Client: The target is peptide deformylase from the Parcubacteria group: MPKRPVIHEPHRVLRAVAAEVPRTEIQSPEIRELIRDMKATLAAAPDGVGLAAPQIGVSRRIFLVSEEANAIASGAARGTDPEIPKHEWEQRVFINPVFTKRSRTKRGMPEGCLSVPGKYGSIARPDKVYLEWYDEIGAAHGRGFSKFFARVLQHEMDHLDGILIIDRAKEMRDVEA

The starting minibinder is: SKRKEILNRYDGSVLYILASKYPDIYKRVVKNQKSAKTLDPDKLSEKLRMEIFEDLLREVAKQ

Predicted structure:
Amino acid sequence: MPKRPVIHEPHRVLRAVAAEVPRTEIQSPEIRELIRDMKATLAAAPDGVGLAAPQIGVSRRIFLVSEEANAIASGAARGTDPEIPKHEWEQRVFINPVFTKRSRTKRGMPEGCLSVPGKYGSIARPDKVYLEWYDEIGAAHGRGFSKFFARVLQHEMDHLDGILIIDRAKEMRDVEA
Amino acid sequence: SKRKEILNRYDGSVLYILASKYPDIYKRVVKNQKSAKTLDPDKLSEKLRMEIFEDLLREVAKQ
């Protein structure tokens, strides 16, 4: 079983700036195994839509976002429930991701984090971003994202930079007893 | 607590995720909030989003 436990704050790996993957190593056995383990870990998480490599103890600039994120946004807006089982969602791989543009307009939304259990807070983030990245076969991509998907990307990017929601929220709240 | 167990399963924008997973509960919570005019979380105020999220988490925990 390749899935790995999710690491909780405090932990040194969550606070490090993750290392880039050299382009020539993207399809190496090491990186392929890491991505497989990340995919298994995210698929086993009942309700997570993203996962960054530092959350499973690996300081590399890789994160995943499940395609479920698009269905979640649509369901929340109309109150509909996606009917696709969690493990059947495709998961997009982002290697060496970089934001090249961010909107000036920000929106505060409640966020939680698998690595910061029992806590949540309102996090202000840009509404729109432009991201450049490599996929798991080493192909380069660039495009804009907005709304929920943009928020997920920014949450996962923070993990690559050693930033947690406890750093960004004006006031973190604890779930009571 | 049940709220903690539920919250600990989620990563990212918890309001969107919970609303998608429990749509009937979400609709009731939003309808009970007298200032809310829409189900679209993007069109709610930041204060309403937090209030609705907290009410939603509480109601889901009663299930």

Consultant: Every structure and binding effect here is predicted; none of these binders has been made or tested.

Client: The first round is I17F/S20E/K27L. On the binder, Ile17 grazes target Asp47, Val49, Ile72 and Phe148, Ser20 touches target Ile72, and Lys27 meets target Gly79. What happens?

Consultant: Predicted affinity decreases. Phe17 packs closer and Glu20 pairs with target Arg78, but Leu27 loses contact and binder Tyr16 leaves target Ala73 and Ala76. The larger side chains may displace their helix.

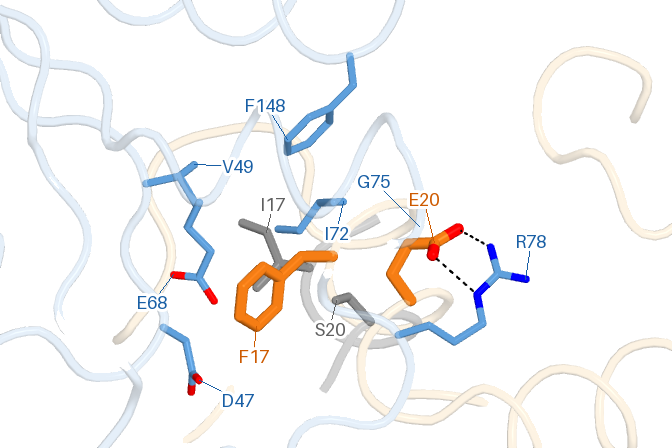
S20E and I17F near target Val49, Ile72 and Arg78, with old side chains gray, new ones orange and target residues blue. In every panel, a dashed line is a polar contact in that particular model; some don't hold up in repeat predictions, and the text doesn't count them.

Client: What about R3Y/N8S? In the binder's first helix, Arg3 rests on target Val175, and Asn8 touches Pro117 and hydrogen-bonds to the Gly118 backbone.

Consultant: It scores below the start. Tyr3 still meets Val175, but Ser8 loses the hydrogen bond, probably because it is too short.

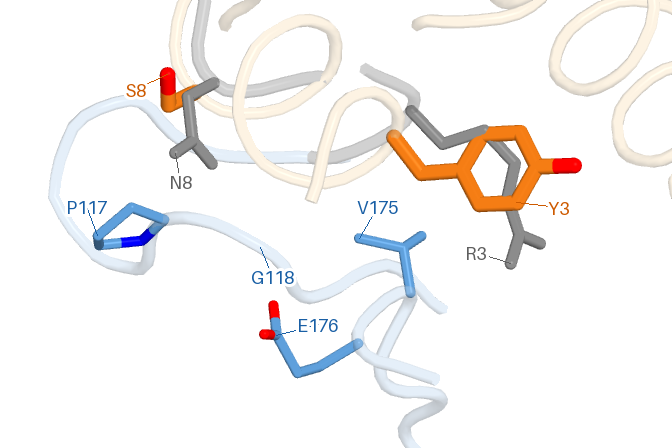
N8S and R3Y with target Pro117, Gly118 and Val175.

Client: And R3L/L15F/E54D? Besides Arg3 on Val175, binder Leu15 touches target Pro110, while Glu54 packs against and hydrogen-bonds to target Tyr120 and forms a salt bridge with Arg173.

Consultant: This is predicted to weaken binding. Leu3 keeps Val175 and Phe15 adds target Met109. Asp54 retains its polar links but stops packing on Tyr120, so length may matter.

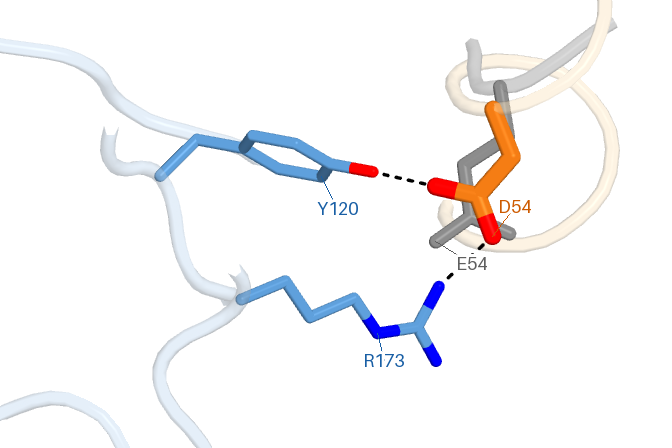
E54D with target Tyr120 and Arg173.

Client: S13M/I17T/E54Q revisits Ile17 and Glu54, and changes binder loop residue Ser13, which lies against target Phe148 and Arg151.

Consultant: The variant is predicted to bind more weakly. Met13 adds Met109 and Thr17 touches Ile72. Neutral Gln54 keeps only a hydrogen bond to Arg173, and losing the charge pair and Tyr120 plausibly hurts.

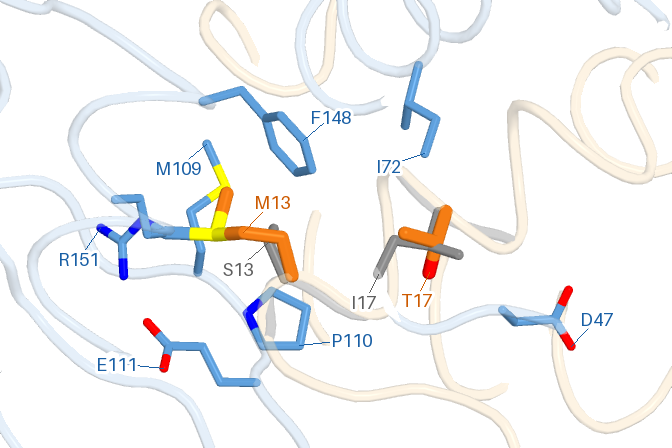
S13M and I17T near target Ile72, Phe148 and Arg151.

Client: How does S13I/E54D fare, at those same Phe148 and Tyr120 patches?

Consultant: Predicted affinity decreases. Ile13 additionally reaches target Glu111 and Val152, while Asp54 again loses its packing. Either could be responsible, but extra bulk at 13 has not rescued either variant.

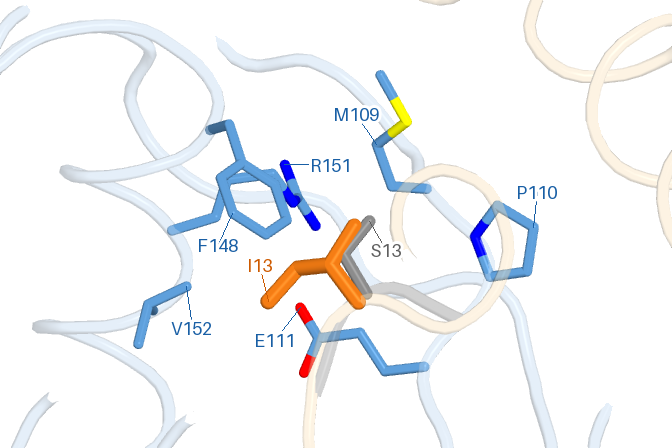
S13I with target Glu111, Phe148, Arg151 and Val152.

Client: Next is L15W/M50L. Binder Leu15 and Met50 share target Pro110, and Met50 also covers Tyr120, Ser122 and Arg173.

Consultant: It scores far below the start. Trp15 adds Met109, but binder Val14 slips off Pro110, and Leu50 loses Ser122. A bulky ring and a branched side chain may fit this strand surface poorly.

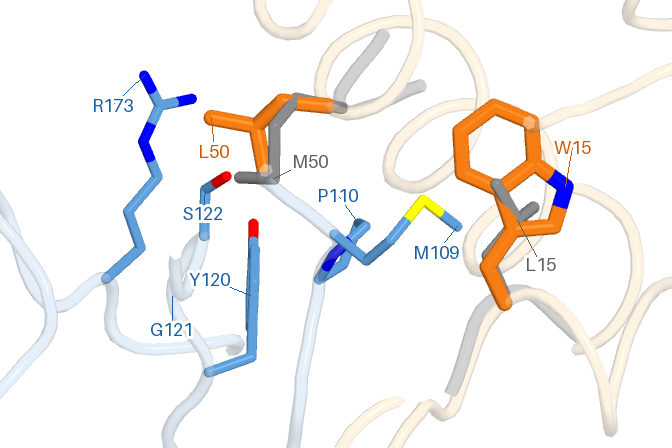
M50L and L15W with target Pro110, Tyr120 and Ser122.

Client: What of K4L/D11E? Binder Lys4 touches target Gly118 and Val175. Asp11, in the loop, meets target Cys113 and hydrogen-bonds to His155 and the Leu114 backbone.

Consultant: This is predicted to strengthen binding and becomes the best design so far. Leu4 keeps only Val175. Glu11 adds hydrogen bonds to target Gln55 and His159, suggesting that a longer acid reaches this polar pocket better, despite the like charge of nearby Glu156.

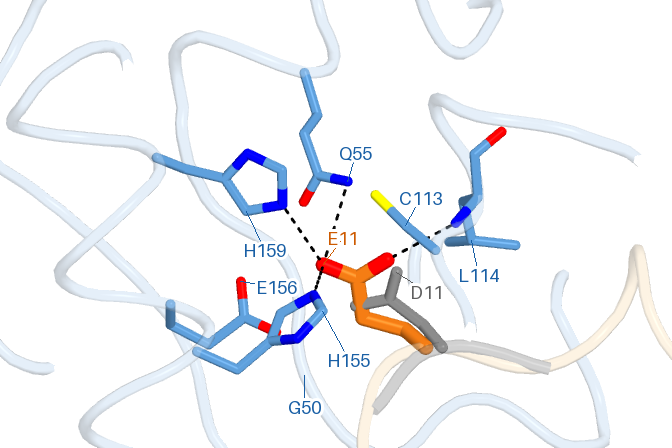
D11E with target Gln55, His155, Glu156 and His159.

Client: On that design, S20L/R49Y? Binder Ser20 touches Ile72. Arg49 lies along target Arg107, Met109 and Pro110, hydrogen-bonding to the Gly108 backbone.

Consultant: Predicted affinity decreases sharply, and no reliable bound arrangement emerges. Leucine might crowd Ile72, or tyrosine might forfeit the backbone bond, but neither can be checked.

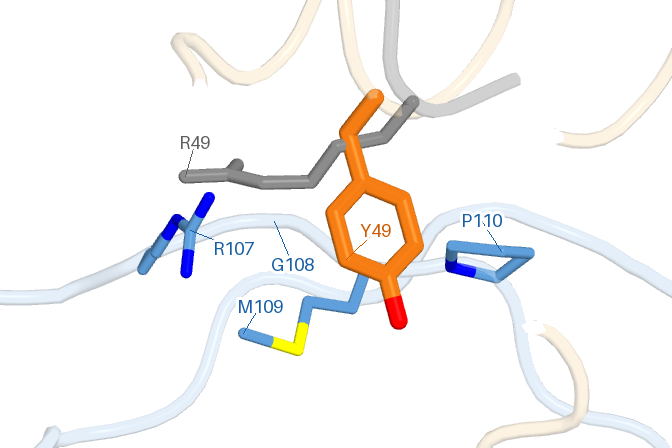
R49Y with target Arg107, Gly108 and Met109.

Client: Consider S1Q/R3K/E11D. Binder Ser1 brushes target Glu176, Arg3 touches Val175, and Glu11 occupies the histidine pocket.

Consultant: It scores below the best design so far. Gln1 grazes target Ala177 and Lys3 bonds to the Glu176 backbone. Asp11 loses Gln55 and His159, supporting the idea that reach matters, though it isn't changed alone.

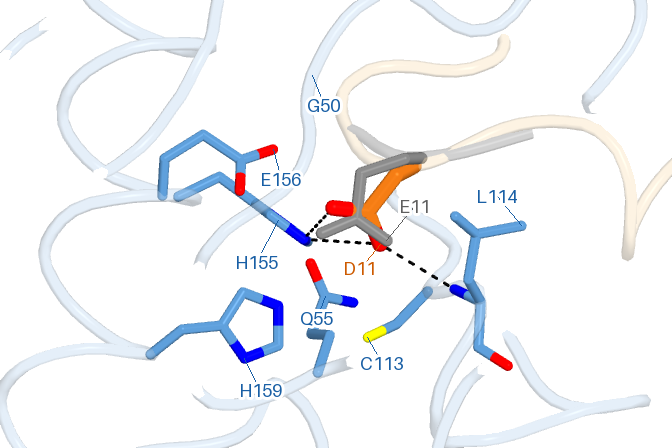
E11D with target Gln55, His155 and His159.

Client: And L39I/D42S? In a binder loop, Leu39 touches target Gly79, while Asp42 contacts Arg107, including a hydrogen bond from its own backbone.

Consultant: Binding is predicted to weaken greatly. The complex is too uncertain to read contacts from, though removing an acid beside Arg107 could contribute.

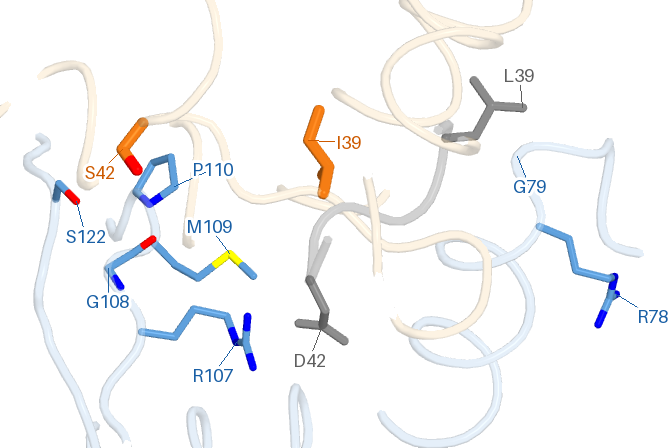
D42S and L39I, laid onto the earlier design's pose, near target Gly79 and Arg107.

Client: E11A/I17Y/L39I alters binder Glu11 in the pocket, Ile17 on Phe148 and Leu39 on Gly79. The result?

Consultant: A large decrease in predicted affinity. Tyr17 hydrogen-bonds to target Pro46 and Asp47, and Ile39 meets Ala77 and Arg78. Ala11 touches only target Gly50, and losing the pocket's hydrogen bonds is the likeliest cost.

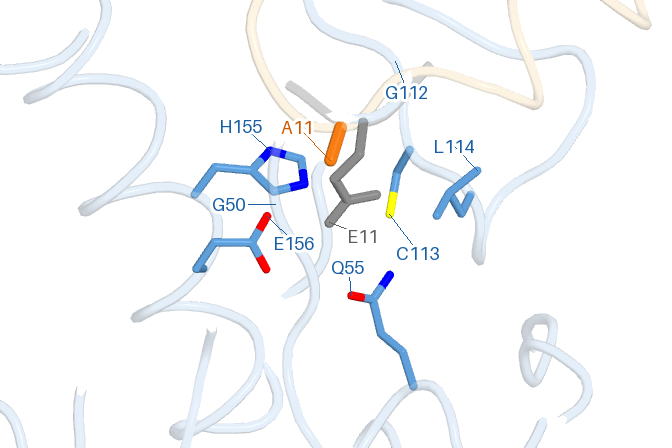
E11A with target Gly50, Gln55 and His155.

Client: What about L7M/L39E? Binder Leu7 packs against target Gly118, Lys119, Tyr120 and Val175, and Leu39 against Gly79.

Consultant: Predicted affinity is about unchanged, so neither is kept. Met7 retains only Val175 and Glu39 has no lasting contact, suggesting that the lost packing is dispensable.

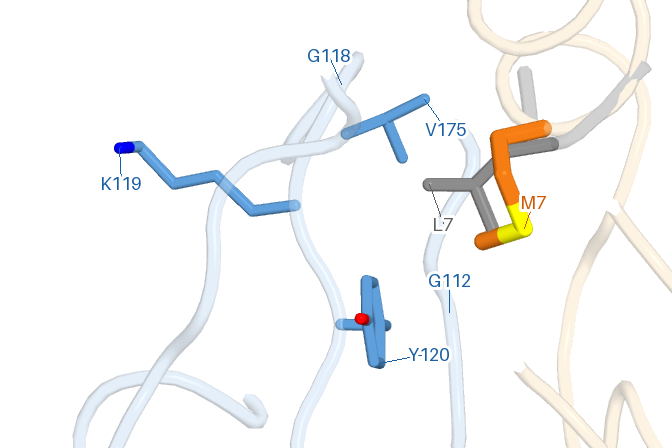
L7M with target Lys119, Tyr120 and Val175.

Client: And L7Q/E54P, where both original binder residues touch Tyr120?

Consultant: It scores far below the best design so far, with no dependable placement on the target. Proline probably disrupts its helix and cannot pair with Arg173, while glutamine makes a hydrophobic contact polar.

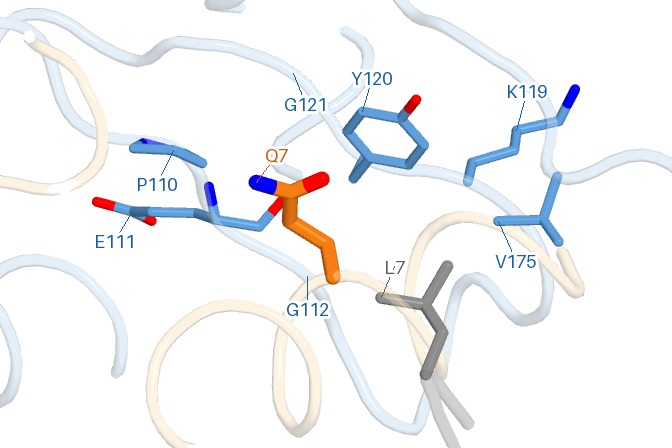
L7Q, laid onto the earlier design's pose, near target Tyr120 and Val175.

Client: Then S1T/L15F/E54M? Binder Ser1 brushes Glu176, Leu15 touches Pro110, and Glu54 links Tyr120 and Arg173.

Consultant: This is predicted to bind much more weakly. Thr1 hydrogen-bonds to Glu176 and Phe15 stays on Pro110. Met54 packs on Tyr120 but has no polar links, so packing alone seems insufficient there.

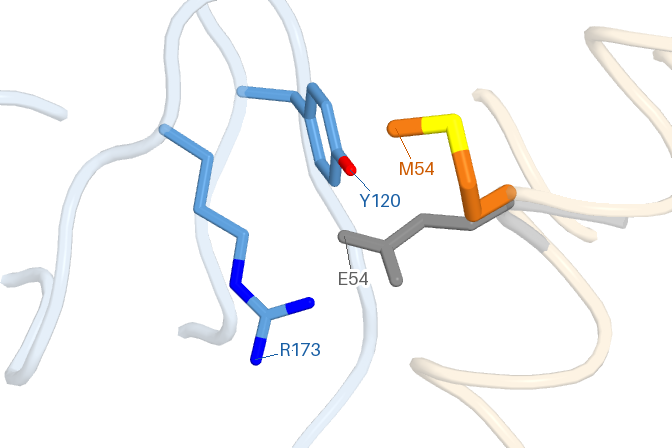
E54M with target Tyr120 and Arg173.

Client: How about Y10F/Y22H? Binder Tyr10 rests on target Asp47, and Tyr22 has no consistent target contact.

Consultant: Predicted affinity increases, making this the best design so far. Phe10 keeps Asp47 and gains a backbone hydrogen bond with Leu114, while His22 stays off the target. The loop may settle better, but the credit cannot be divided.

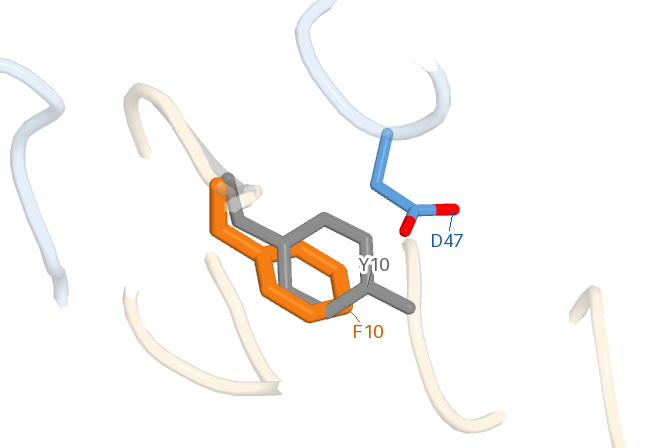
Y10F with target Asp47.

Client: From there, Y16H/M50Y/F53Y? Binder Tyr16 touches target Ile72, Ala76, Met109 and Phe148. Met50 spans Pro110, Tyr120 to Ser122, and Arg173, and Phe53 sits on Pro110 and Tyr120.

Consultant: It is predicted to weaken binding severely. His16 keeps Met109 and Phe148, and Tyr53 keeps its partners. Tyr50 bonds to the Ser122 backbone but loses Tyr120, Gly121 and Arg173, perhaps lacking methionine's flexibility.

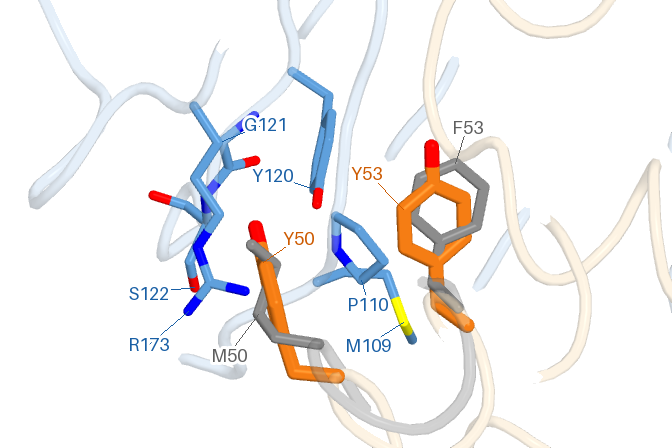
M50Y and F53Y with target Pro110, Tyr120 and Ser122.

Client: And Y16E/S20A/L44Y? Binder Tyr16 has those same contacts, Ser20 touches Ile72, and Leu44 lies off the interface.

Consultant: This is predicted to bind more tightly and is kept. Glu16 retains only Phe148, Ala20 packs against target Ile72 and Ile84, and Tyr44 stays clear. Binder Asp42 gains a salt bridge with target Lys147. Alanine may suit the isoleucines, though the contacts only partly explain the gain.

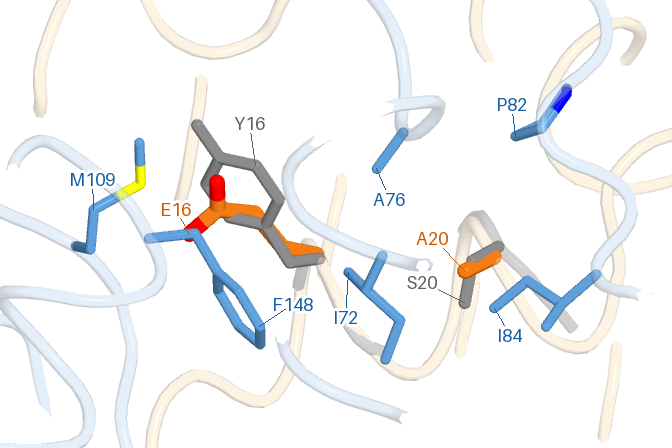
Y16E and S20A with target Ile72, Ile84 and Phe148.

Client: Which design is best overall?

Consultant: That one, which scores far above the start and has a confidently modelled interface. It carries K4L/Y10F/D11E/Y16E/S20A/Y22H/L44Y: SKRLEILNRFEGSVLEILAAKHPDIYKRVVKNQKSAKTLDPDKYSEKLRMEIFEDLLREVAKQ

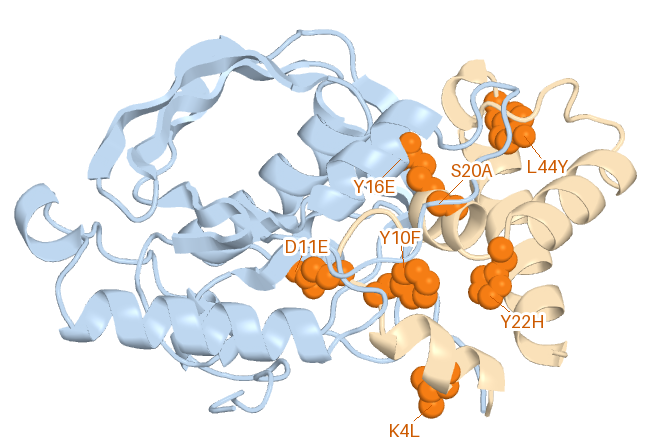
The final complex, with the target pale blue, the binder pale orange and side chains that differ from the start as orange spheres.

Client: So what does this target want?

Consultant: Because substitutions come in groups, individual preferences are inferred. The predictions favor glutamate at binder position 11, long enough to reach target Gln55, His155 and His159. Around it, binder Phe10, Gly12 and Val14 make backbone hydrogen bonds to target Leu114, Gly112 and Pro110, and Asn8 reaches the Gly118 backbone.

Across target Pro110 and Tyr120, they favor moderate hydrophobic bulk at binder 15, flexible Met50 and aromatic Phe53, with Glu54 offering both length and a charge for target Arg173. Binder Asp42 and Arg49 appear worth keeping beside target Arg107 and Gly108. Small residues seem to suit binder 13 and 20, with Ile17 against target Val49, Ile72 and Phe148.

They disfavor shortening or neutralizing either key glutamate, proline in the binder's last helix, aromatic rings at 15 or 17, and larger side chains at 13 or 20, even when these add contacts.